The target is a stalk domain-containing protein from Paenibacillus peoriae.

Target sequence: MQIIRSAIMVPLRVTVNPLNFKVQVGNEKETIVLDNGLVTTTLTIGTNNYYVQSSHAIGMSTPTKLSAAPTITKGNVYVPVEMYNILYSESACRI

Starting binder sequence: PSARDVIRALKGMLELLGSPKLIKKLFMGLYKSLSKRDRREAVRMLKRRYPEVYEEYRDDIEAAN

Predicted structure:
């Protein structure tokens, strides 16, 4: 686990499971898709842009920036823990 | 992750996240990733550093063990 002064990074695979997100390899290089049937999030290693949208969205999402980009260390993906604020809010409260 | 890493992550989650339910779900995911030895260490640290959080999570922790 890496801690940067402004970011708390957590391992993706063990933190997504309790929220029922499936982890899928994206179409672009180093891109990962998280999907729980309600919300889809696309992230790219090294890029501080998180695309959050309904799994059934008609419109386009705009990217959200967080405290850090996703990283990969020895084959394990790490994300800023605050990513889960937006994923959880979108899943729990769909307006 | 080590037991220390899980407790350090909990500290950050309590400071940065706004949902107690989300914090608990994330903590339990990290906790379940630990070996039995590291789980015992994490519980020991949790009781010492965050006793009220331990009481809140006790049933979930015991169910996971």
């Amino acid at each position: 686990m890496q801690i940067i002064r402004s970011a708390i990074m957590v391992p993706l695979r063990v933190t997504v499971n309790p929220l029922n997100f499936k982890v899928q390899v994206g179409n672009e290089k180093e891109t990962i898709v998280l999907d729980n049937g309600l919300v889809t999030t696309t992230l790219t290693i090294g890029t501080n842009n998180y695309y959050v949208q309904s799994s059934h969205a008609i419109g386009m999402s705009t990217p959200t920036k967080l405290s850090a980009a996703p990283t990969i260390t020895k084959g394990n993906v790490y994300v800023p823990v605050e990513m889960y604020n937006i994923l959880y809010s979108e899943s729990a409260c769909r307006i | 992750p080590s037991a220390r890493d899980v407790i350090r992550a909990l500290k950050g989650m309590l400071e940065l996240l706004g949902s107690p339910k989300l914090i608990k779900k994330l903590f339990m995911g990290l906790y379940k990733s630990l070996s039995k030895r590291d789980r015992r260490e994490a519980v020991r640290m949790l009781k010492r550093r965050y006793p009220e959080v331990y009481e809140e999570y006790r049933d979930d922790i015991e169910a996971a063990n």

All structures and changes in binding described here are computational predictions, and none has been checked by experiment.

## Step 1: Leu16

Problem: Each step is compared with the reference, the best design so far, which at first is the starting binder. In its first helix, Leu16 rests against target Ile8 and makes a backbone hydrogen bond to target Asn85. What happens with alanine in place of Leu16?

Solution: Predicted affinity is about the same, and the reference stays. Ala16 loses Ile8 but keeps the hydrogen bond, which needs no particular side chain. The contact with Ile8 probably contributes little.

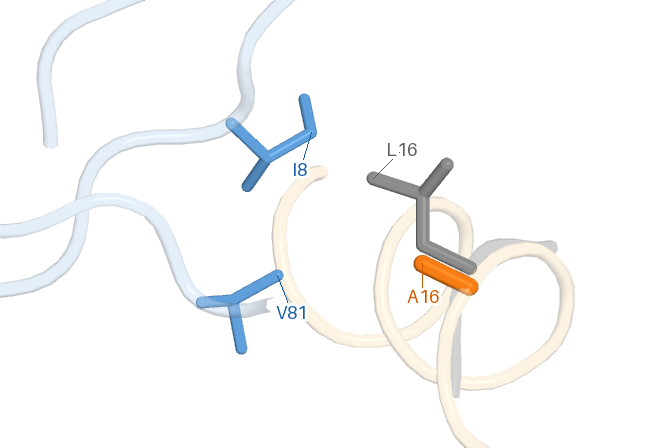
Alanine in place of Leu16 near target Ile8 and Val81, with the old side chain gray, the new one orange and target residues blue. Dashes in these pictures mark polar contacts in a single prediction; some don't hold up in repeat predictions, and the text doesn't count them.

## Step 2: Leu17

Problem: Binder Leu17, in the loop between the first two helices, lies against target Val81 and Asn85. How does the design fare with glutamine in place of Leu17?

Solution: Binding is predicted to be essentially unchanged, so the substitution is not kept. The polar Gln17 makes no lasting contact with the target. However, binder Leu16 now meets target Glu82 and binder Leu22 meets target Asn85, which may offset the loss.

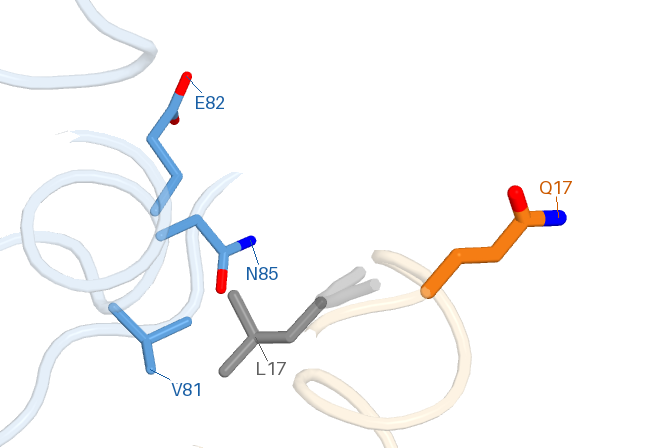
Glutamine in place of Leu17, with target Val81, Glu82 and Asn85.

## Step 3: Leu17

Problem: The reference still has Leu17 against target Val81 and Asn85. What about proline in place of Leu17?

Solution: This variant is predicted to bind more weakly and is set aside. It cannot be placed reliably on the target, so its contacts are unknown. Proline restricts the backbone and has no amide hydrogen, so it may distort the loop.

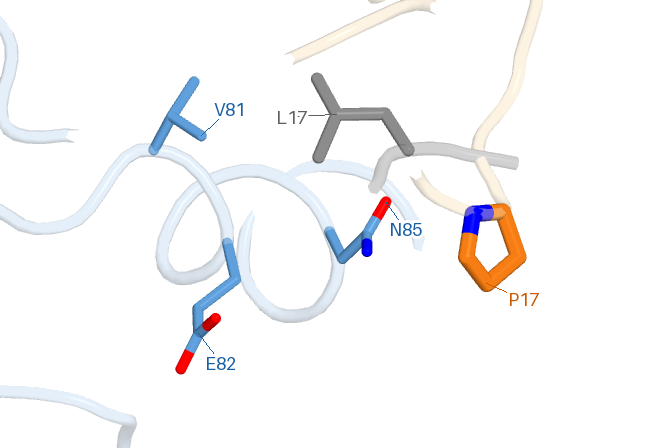
Proline in place of Leu17, overlaid on the reference's pose, with target Val81, Glu82 and Asn85.

## Step 4: Ala9

Problem: Ala9, in the binder's first helix, touches target Met1. What does serine in place of Ala9 do?

Solution: Predicted affinity hardly moves, and alanine stays. Ser9 only grazes target Ile8, Met9 and Val10, while binder Asp5 and Arg8 lose their contacts with target Met1 and Ile3. These contacts at the start of the target chain therefore seem dispensable.

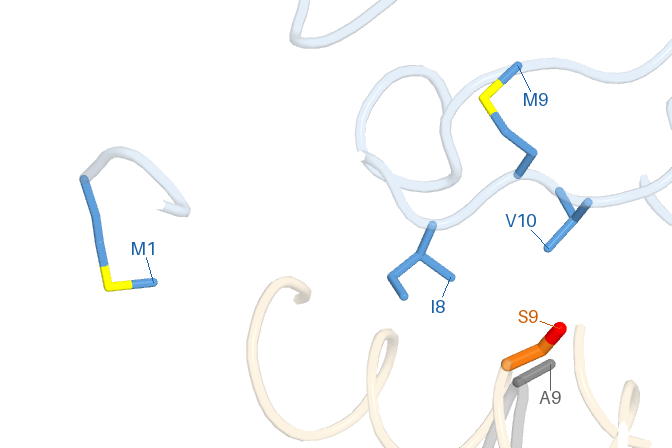
Serine in place of Ala9, with target Met1, Ile8, Met9 and Val10.

## Step 5: Lys25

Problem: Lys25, in the binder's second helix, leans on target Leu19 and Tyr88. What follows from arginine in place of Lys25?

Solution: The variant is predicted to bind about as tightly as the reference, which it does not replace. Arg25 keeps Leu19 and gives up Tyr88. Both side chains are long, flexible and positively charged, so they probably serve much the same role.

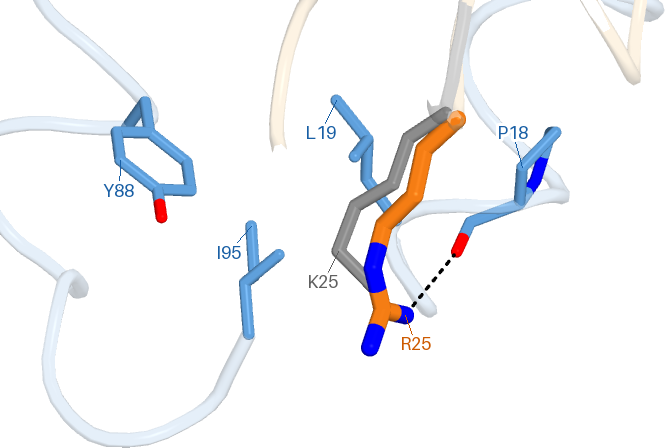
Arginine in place of Lys25, with target Pro18, Leu19, Tyr88 and Ile95.

## Step 6: Gly29

Problem: Gly29, in the binder's second helix, has only glancing contact with target Val14 and Pro18. What is the effect of alanine in place of Gly29?

Solution: Predicted affinity is much higher, and this design becomes the reference. Ala29 sits against Pro18. Binder Lys25 shifts from target Leu19 to Pro18, and binder Ala9 leaves target Met1. The added methyl group probably fills a small nonpolar gap, and alanine may also steady the helix, since it favors helical structure more than glycine does.

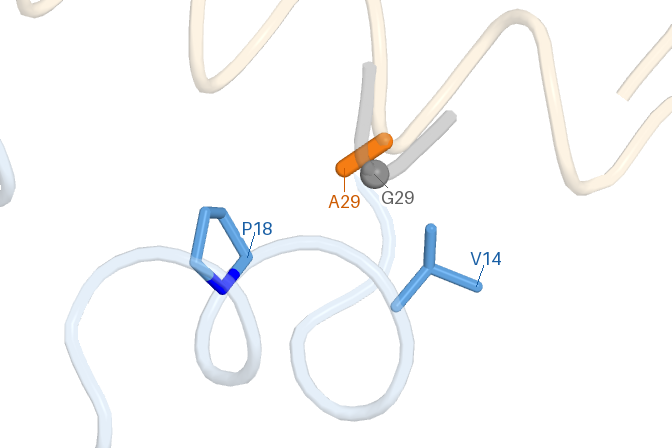
Alanine in place of Gly29, with target Val14 and Pro18.

## Step 7: Leu22

Problem: Leu22, in the binder's second helix, nestles among target Leu19, Tyr84 and Tyr88. How does methionine in place of Leu22 compare?

Solution: The design is predicted to bind much more weakly, so leucine stays. Met22 touches the same target residues. Elsewhere, binder Lys25 loses target Pro18, and binder Leu16 gains a backbone hydrogen bond to target Asn85. These changes do not readily explain so large a drop. Branched leucine may fit the hydrophobic site more snugly than flexible methionine.

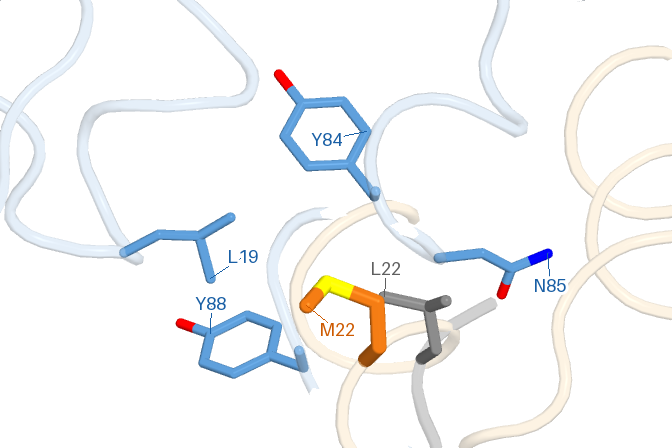
Methionine in place of Leu22, with target Leu19, Tyr84, Asn85 and Tyr88.

## Step 8: Leu17

Problem: In the reference, which now carries Ala29, loop residue Leu17 still contacts target Val81 and Asn85. What happens with lysine in place of Leu17?

Solution: Predicted affinity is lower, and the substitution is dropped. Lys17 finds no stable partner. As with glutamine, binder Leu16 reaches target Glu82 and binder Leu22 reaches target Asn85. This time, though, binder Gly18 loses its backbone hydrogen bond to Asn85, binder Ser19 leaves target Tyr88, and target Leu19 meets binder Lys25 instead of Leu22. A charge here may unsettle the loop more than neutral glutamine does, although the two were tried in different references.

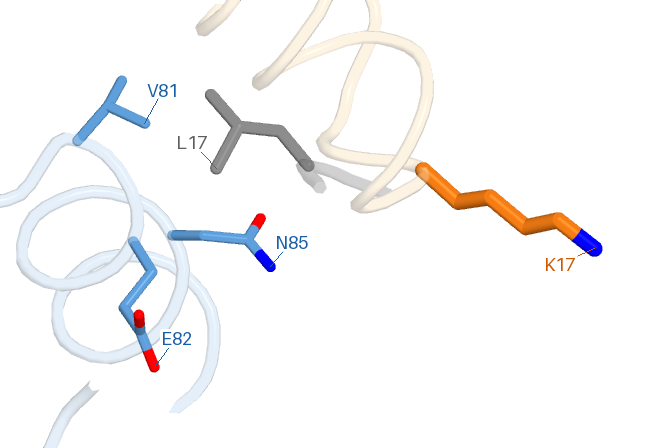
Lysine in place of Leu17, with target Val81, Glu82 and Asn85.

## Step 9: Lys25

Problem: Binder Lys25 now rests on target Pro18. What does tyrosine in place of Lys25 bring?

Solution: Predicted affinity is far lower, and the reference stands. Tyr25 keeps Pro18 and adds target Ile95, while binder Leu16 gains a backbone hydrogen bond to target Asn85, so the contacts do not account for the loss. Since arginine was tolerated, the position may prefer a flexible, positive side chain to a rigid ring.

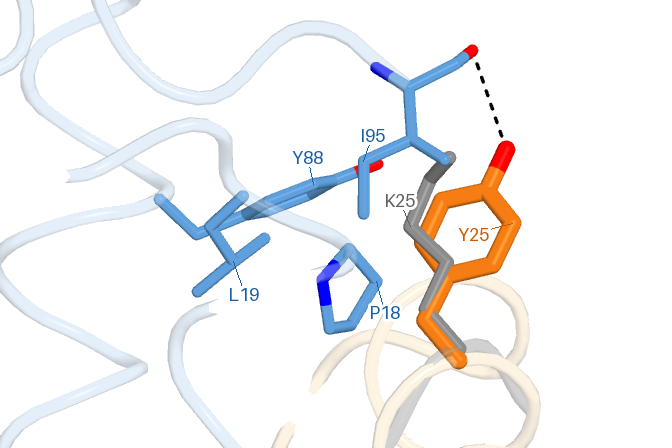
Tyrosine in place of Lys25, with target Pro18, Leu19, Tyr88 and Ile95.

## Step 10: Leu17 and Leu26

Problem: Binder Leu17 touches target Val81 and Asn85, and Leu26, in the binder's second helix, touches target Thr15 and Tyr84. What comes of alanine in place of Leu17 together with isoleucine in place of Leu26?

Solution: This variant is predicted to bind far more weakly, and neither substitution is kept. No dependable model of the complex emerges. Alanine removes hydrophobic bulk, while isoleucine branches close to the backbone and suits a helix less well than leucine. Either or both could be responsible.

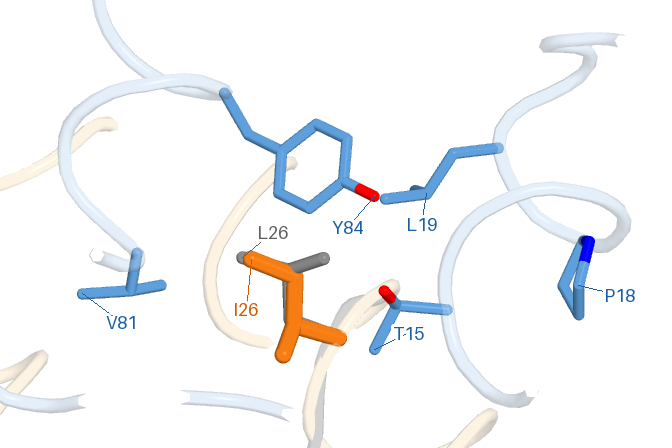
Isoleucine in place of Leu26, with target Thr15, Pro18, Leu19, Val81 and Tyr84.

## Step 11: Leu16

Problem: In the current reference, Leu16 of the binder's first helix lies against target Arg5. How does the design respond to phenylalanine in place of Leu16?

Solution: Predicted affinity is lower, so leucine remains. Phe16 loses Arg5 and only brushes target Asn85. Given that alanine made little difference earlier, the likely trouble is a ring too bulky to settle here.

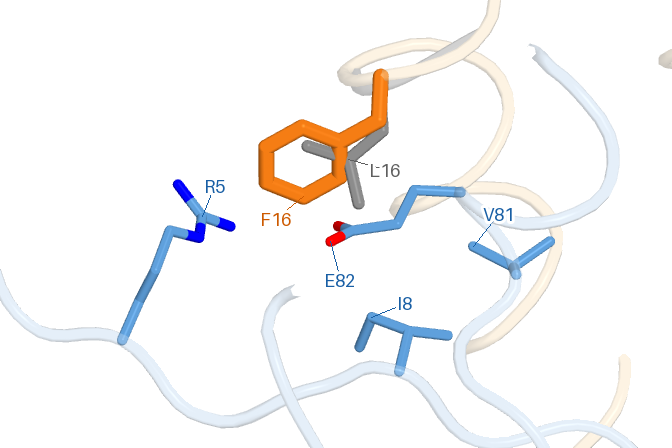
Phenylalanine in place of Leu16, with target Arg5, Ile8, Val81 and Glu82.

## Step 12: Lys21

Problem: Lys21, early in the binder's second helix, now only skims target Tyr88. What changes with leucine in place of Lys21?

Solution: There is no clear change in predicted affinity, and the reference is retained. Leu21 makes equally faint contact with Tyr88. The position probably lies too far toward the rim for a hydrophobic side chain to become buried.

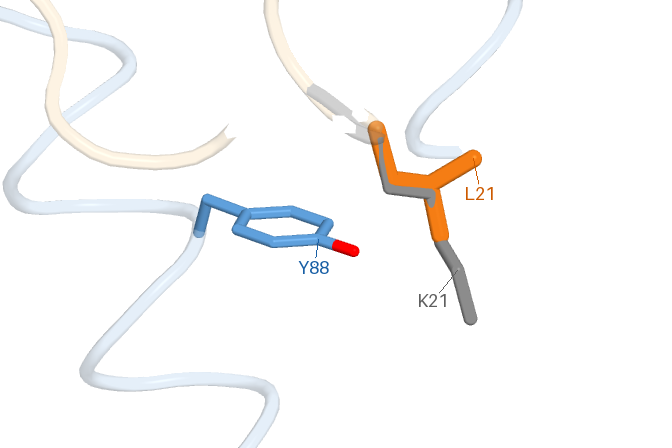
Leucine in place of Lys21, with target Tyr88.

## Step 13: Leu22

Problem: Binder Leu22 still sits among target Leu19, Tyr84 and Tyr88. What is the result of threonine in place of Leu22?

Solution: The variant is predicted to bind much more weakly and is discarded. Thr22 retains Leu19 but loses both tyrosines. Binder Lys25 and Leu26 pick up target Leu19, and Lys25 leaves target Pro18. Threonine is probably too short and polar for this site. Together with the methionine result, this suggests that both the size and the shape of leucine matter.

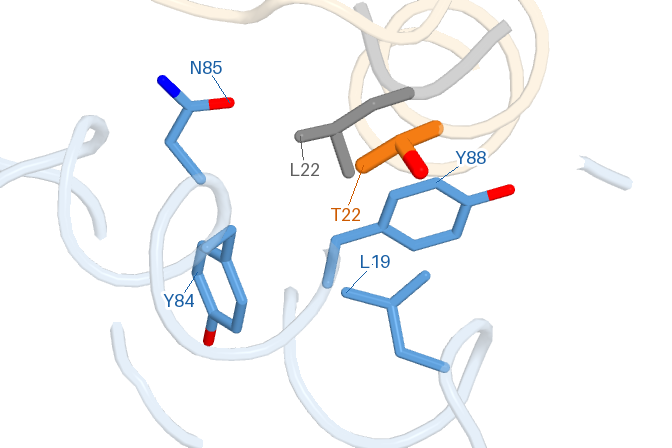
Threonine in place of Leu22, with target Leu19, Tyr84, Asn85 and Tyr88.

## Step 14: Ala9

Problem: Ala9, in the binder's first helix, now lies just within reach of target Ile8 and Val10. What happens with methionine in place of Ala9?

Solution: Predicted affinity is higher, making this the new reference. Binder Met9 settles onto target Val10 and Pro11, and binder Leu16 regains target Ile8 and its backbone hydrogen bond to target Asn85. The long nonpolar side chain seems to reach a hydrophobic strand that alanine and serine are too short to cover.

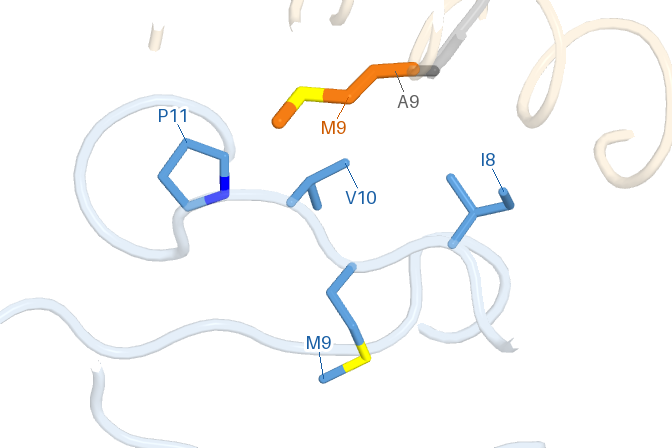
Methionine in place of Ala9, with target Ile8, Met9, Val10 and Pro11.

## Step 15: Ala29

Problem: With binder Met9 present, Ala29 in the second helix contacts target Val14 and Pro18. What does glycine in place of Ala29 do?

Solution: The design is predicted to bind more weakly, so Ala29 stays. Gly29 scarcely reaches either residue. Binder Lys25 moves from target Pro18 back to Leu19, and binder Lys21 gains target Tyr88. This reversal supports the idea from step 6 that the methyl group fills a gap or steadies the helix.

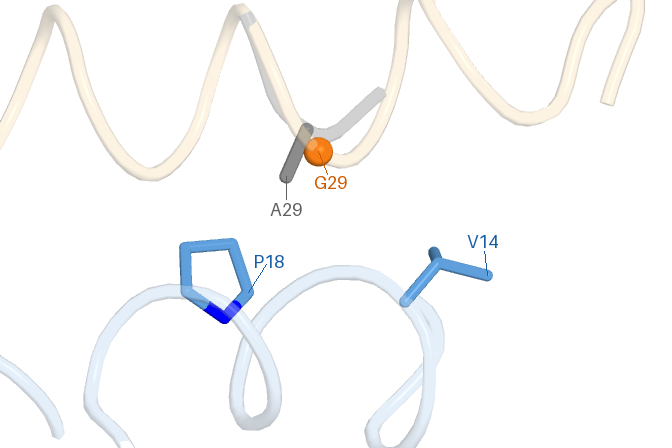
Glycine in place of Ala29, with target Val14 and Pro18.

## Step 16: Glu15 and Ser19

Problem: Glu15, in the binder's first helix, has no persistent target contact, while Ser19 in the loop touches target Tyr88. What follows from arginine in place of Glu15 together with phenylalanine in place of Ser19?

Solution: This design is predicted to bind more tightly and becomes the reference, with both substitutions. Arg15 also stays clear of the target, whereas Phe19 spreads across target Asn85, Tyr88 and Ser89. The ring's wider coverage is a plausible cause, but the charge reversal at position 15 could act at a distance. Neither was tried alone, so the credit cannot be assigned.

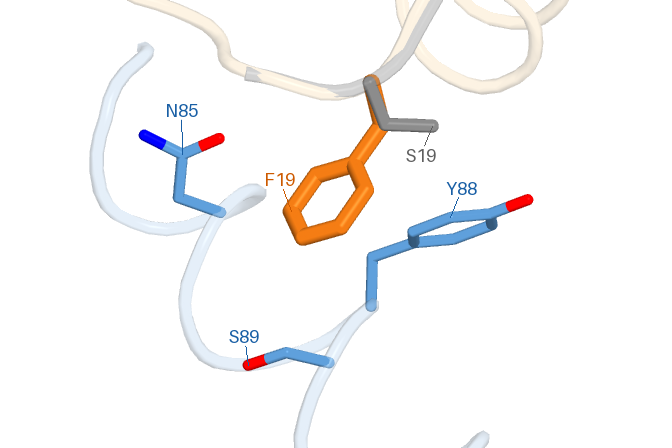
Phenylalanine in place of Ser19, with target Asn85, Tyr88 and Ser89.

## What the target wants from a binder

The best design overall comes from step 16 and differs from the start by Met9, Arg15, Phe19 and Ala29. Its predicted affinity is much higher than that of the starting binder, and its interface is modelled with confidence.

Final binder sequence: PSARDVIRMLKGMLRLLGFPKLIKKLFMALYKSLSKRDRREAVRMLKRRYPEVYEEYRDDIEAAN

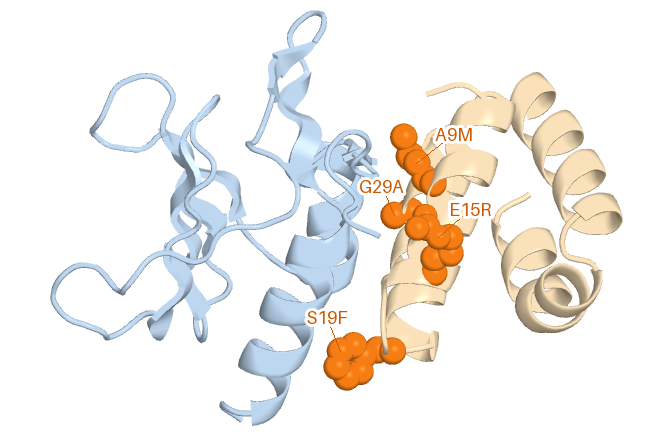
The final complex, with the target pale blue, the binder pale orange and the side chains that differ from the start as orange spheres.

The predictions favor closely fitted nonpolar side chains on this largely hydrophobic site. In the binder's second helix, they favor leucine at position 22, among target Leu19, Tyr84 and Tyr88, and alanine at 29, against target Pro18. Position 25, also on Pro18, appears to suit lysine or arginine. Binder Leu26 covers target Thr15 and Tyr84, Leu30 covers target Pro11 and Thr15, and Ser33 meets target Val14, though none of these was varied alone.

In the first helix, the predictions favor a long nonpolar side chain, methionine, at position 9 to reach target Val10 and Pro11. Binder Met13, Leu16 and Leu17 gather around target Val81, and the backbone at binder positions 16 and 18 forms hydrogen bonds with target Asn85. An aromatic ring at 19, over target Tyr88, is favored in combination with Arg15.

The predictions argue against phenylalanine at binder position 16, proline or lysine at 17, methionine or threonine at 22, tyrosine at 25, glycine at 29, and the pairing of Ala17 with Ile26. As methionine at 22 and tyrosine at 25 show, keeping or adding contacts does not by itself raise predicted affinity.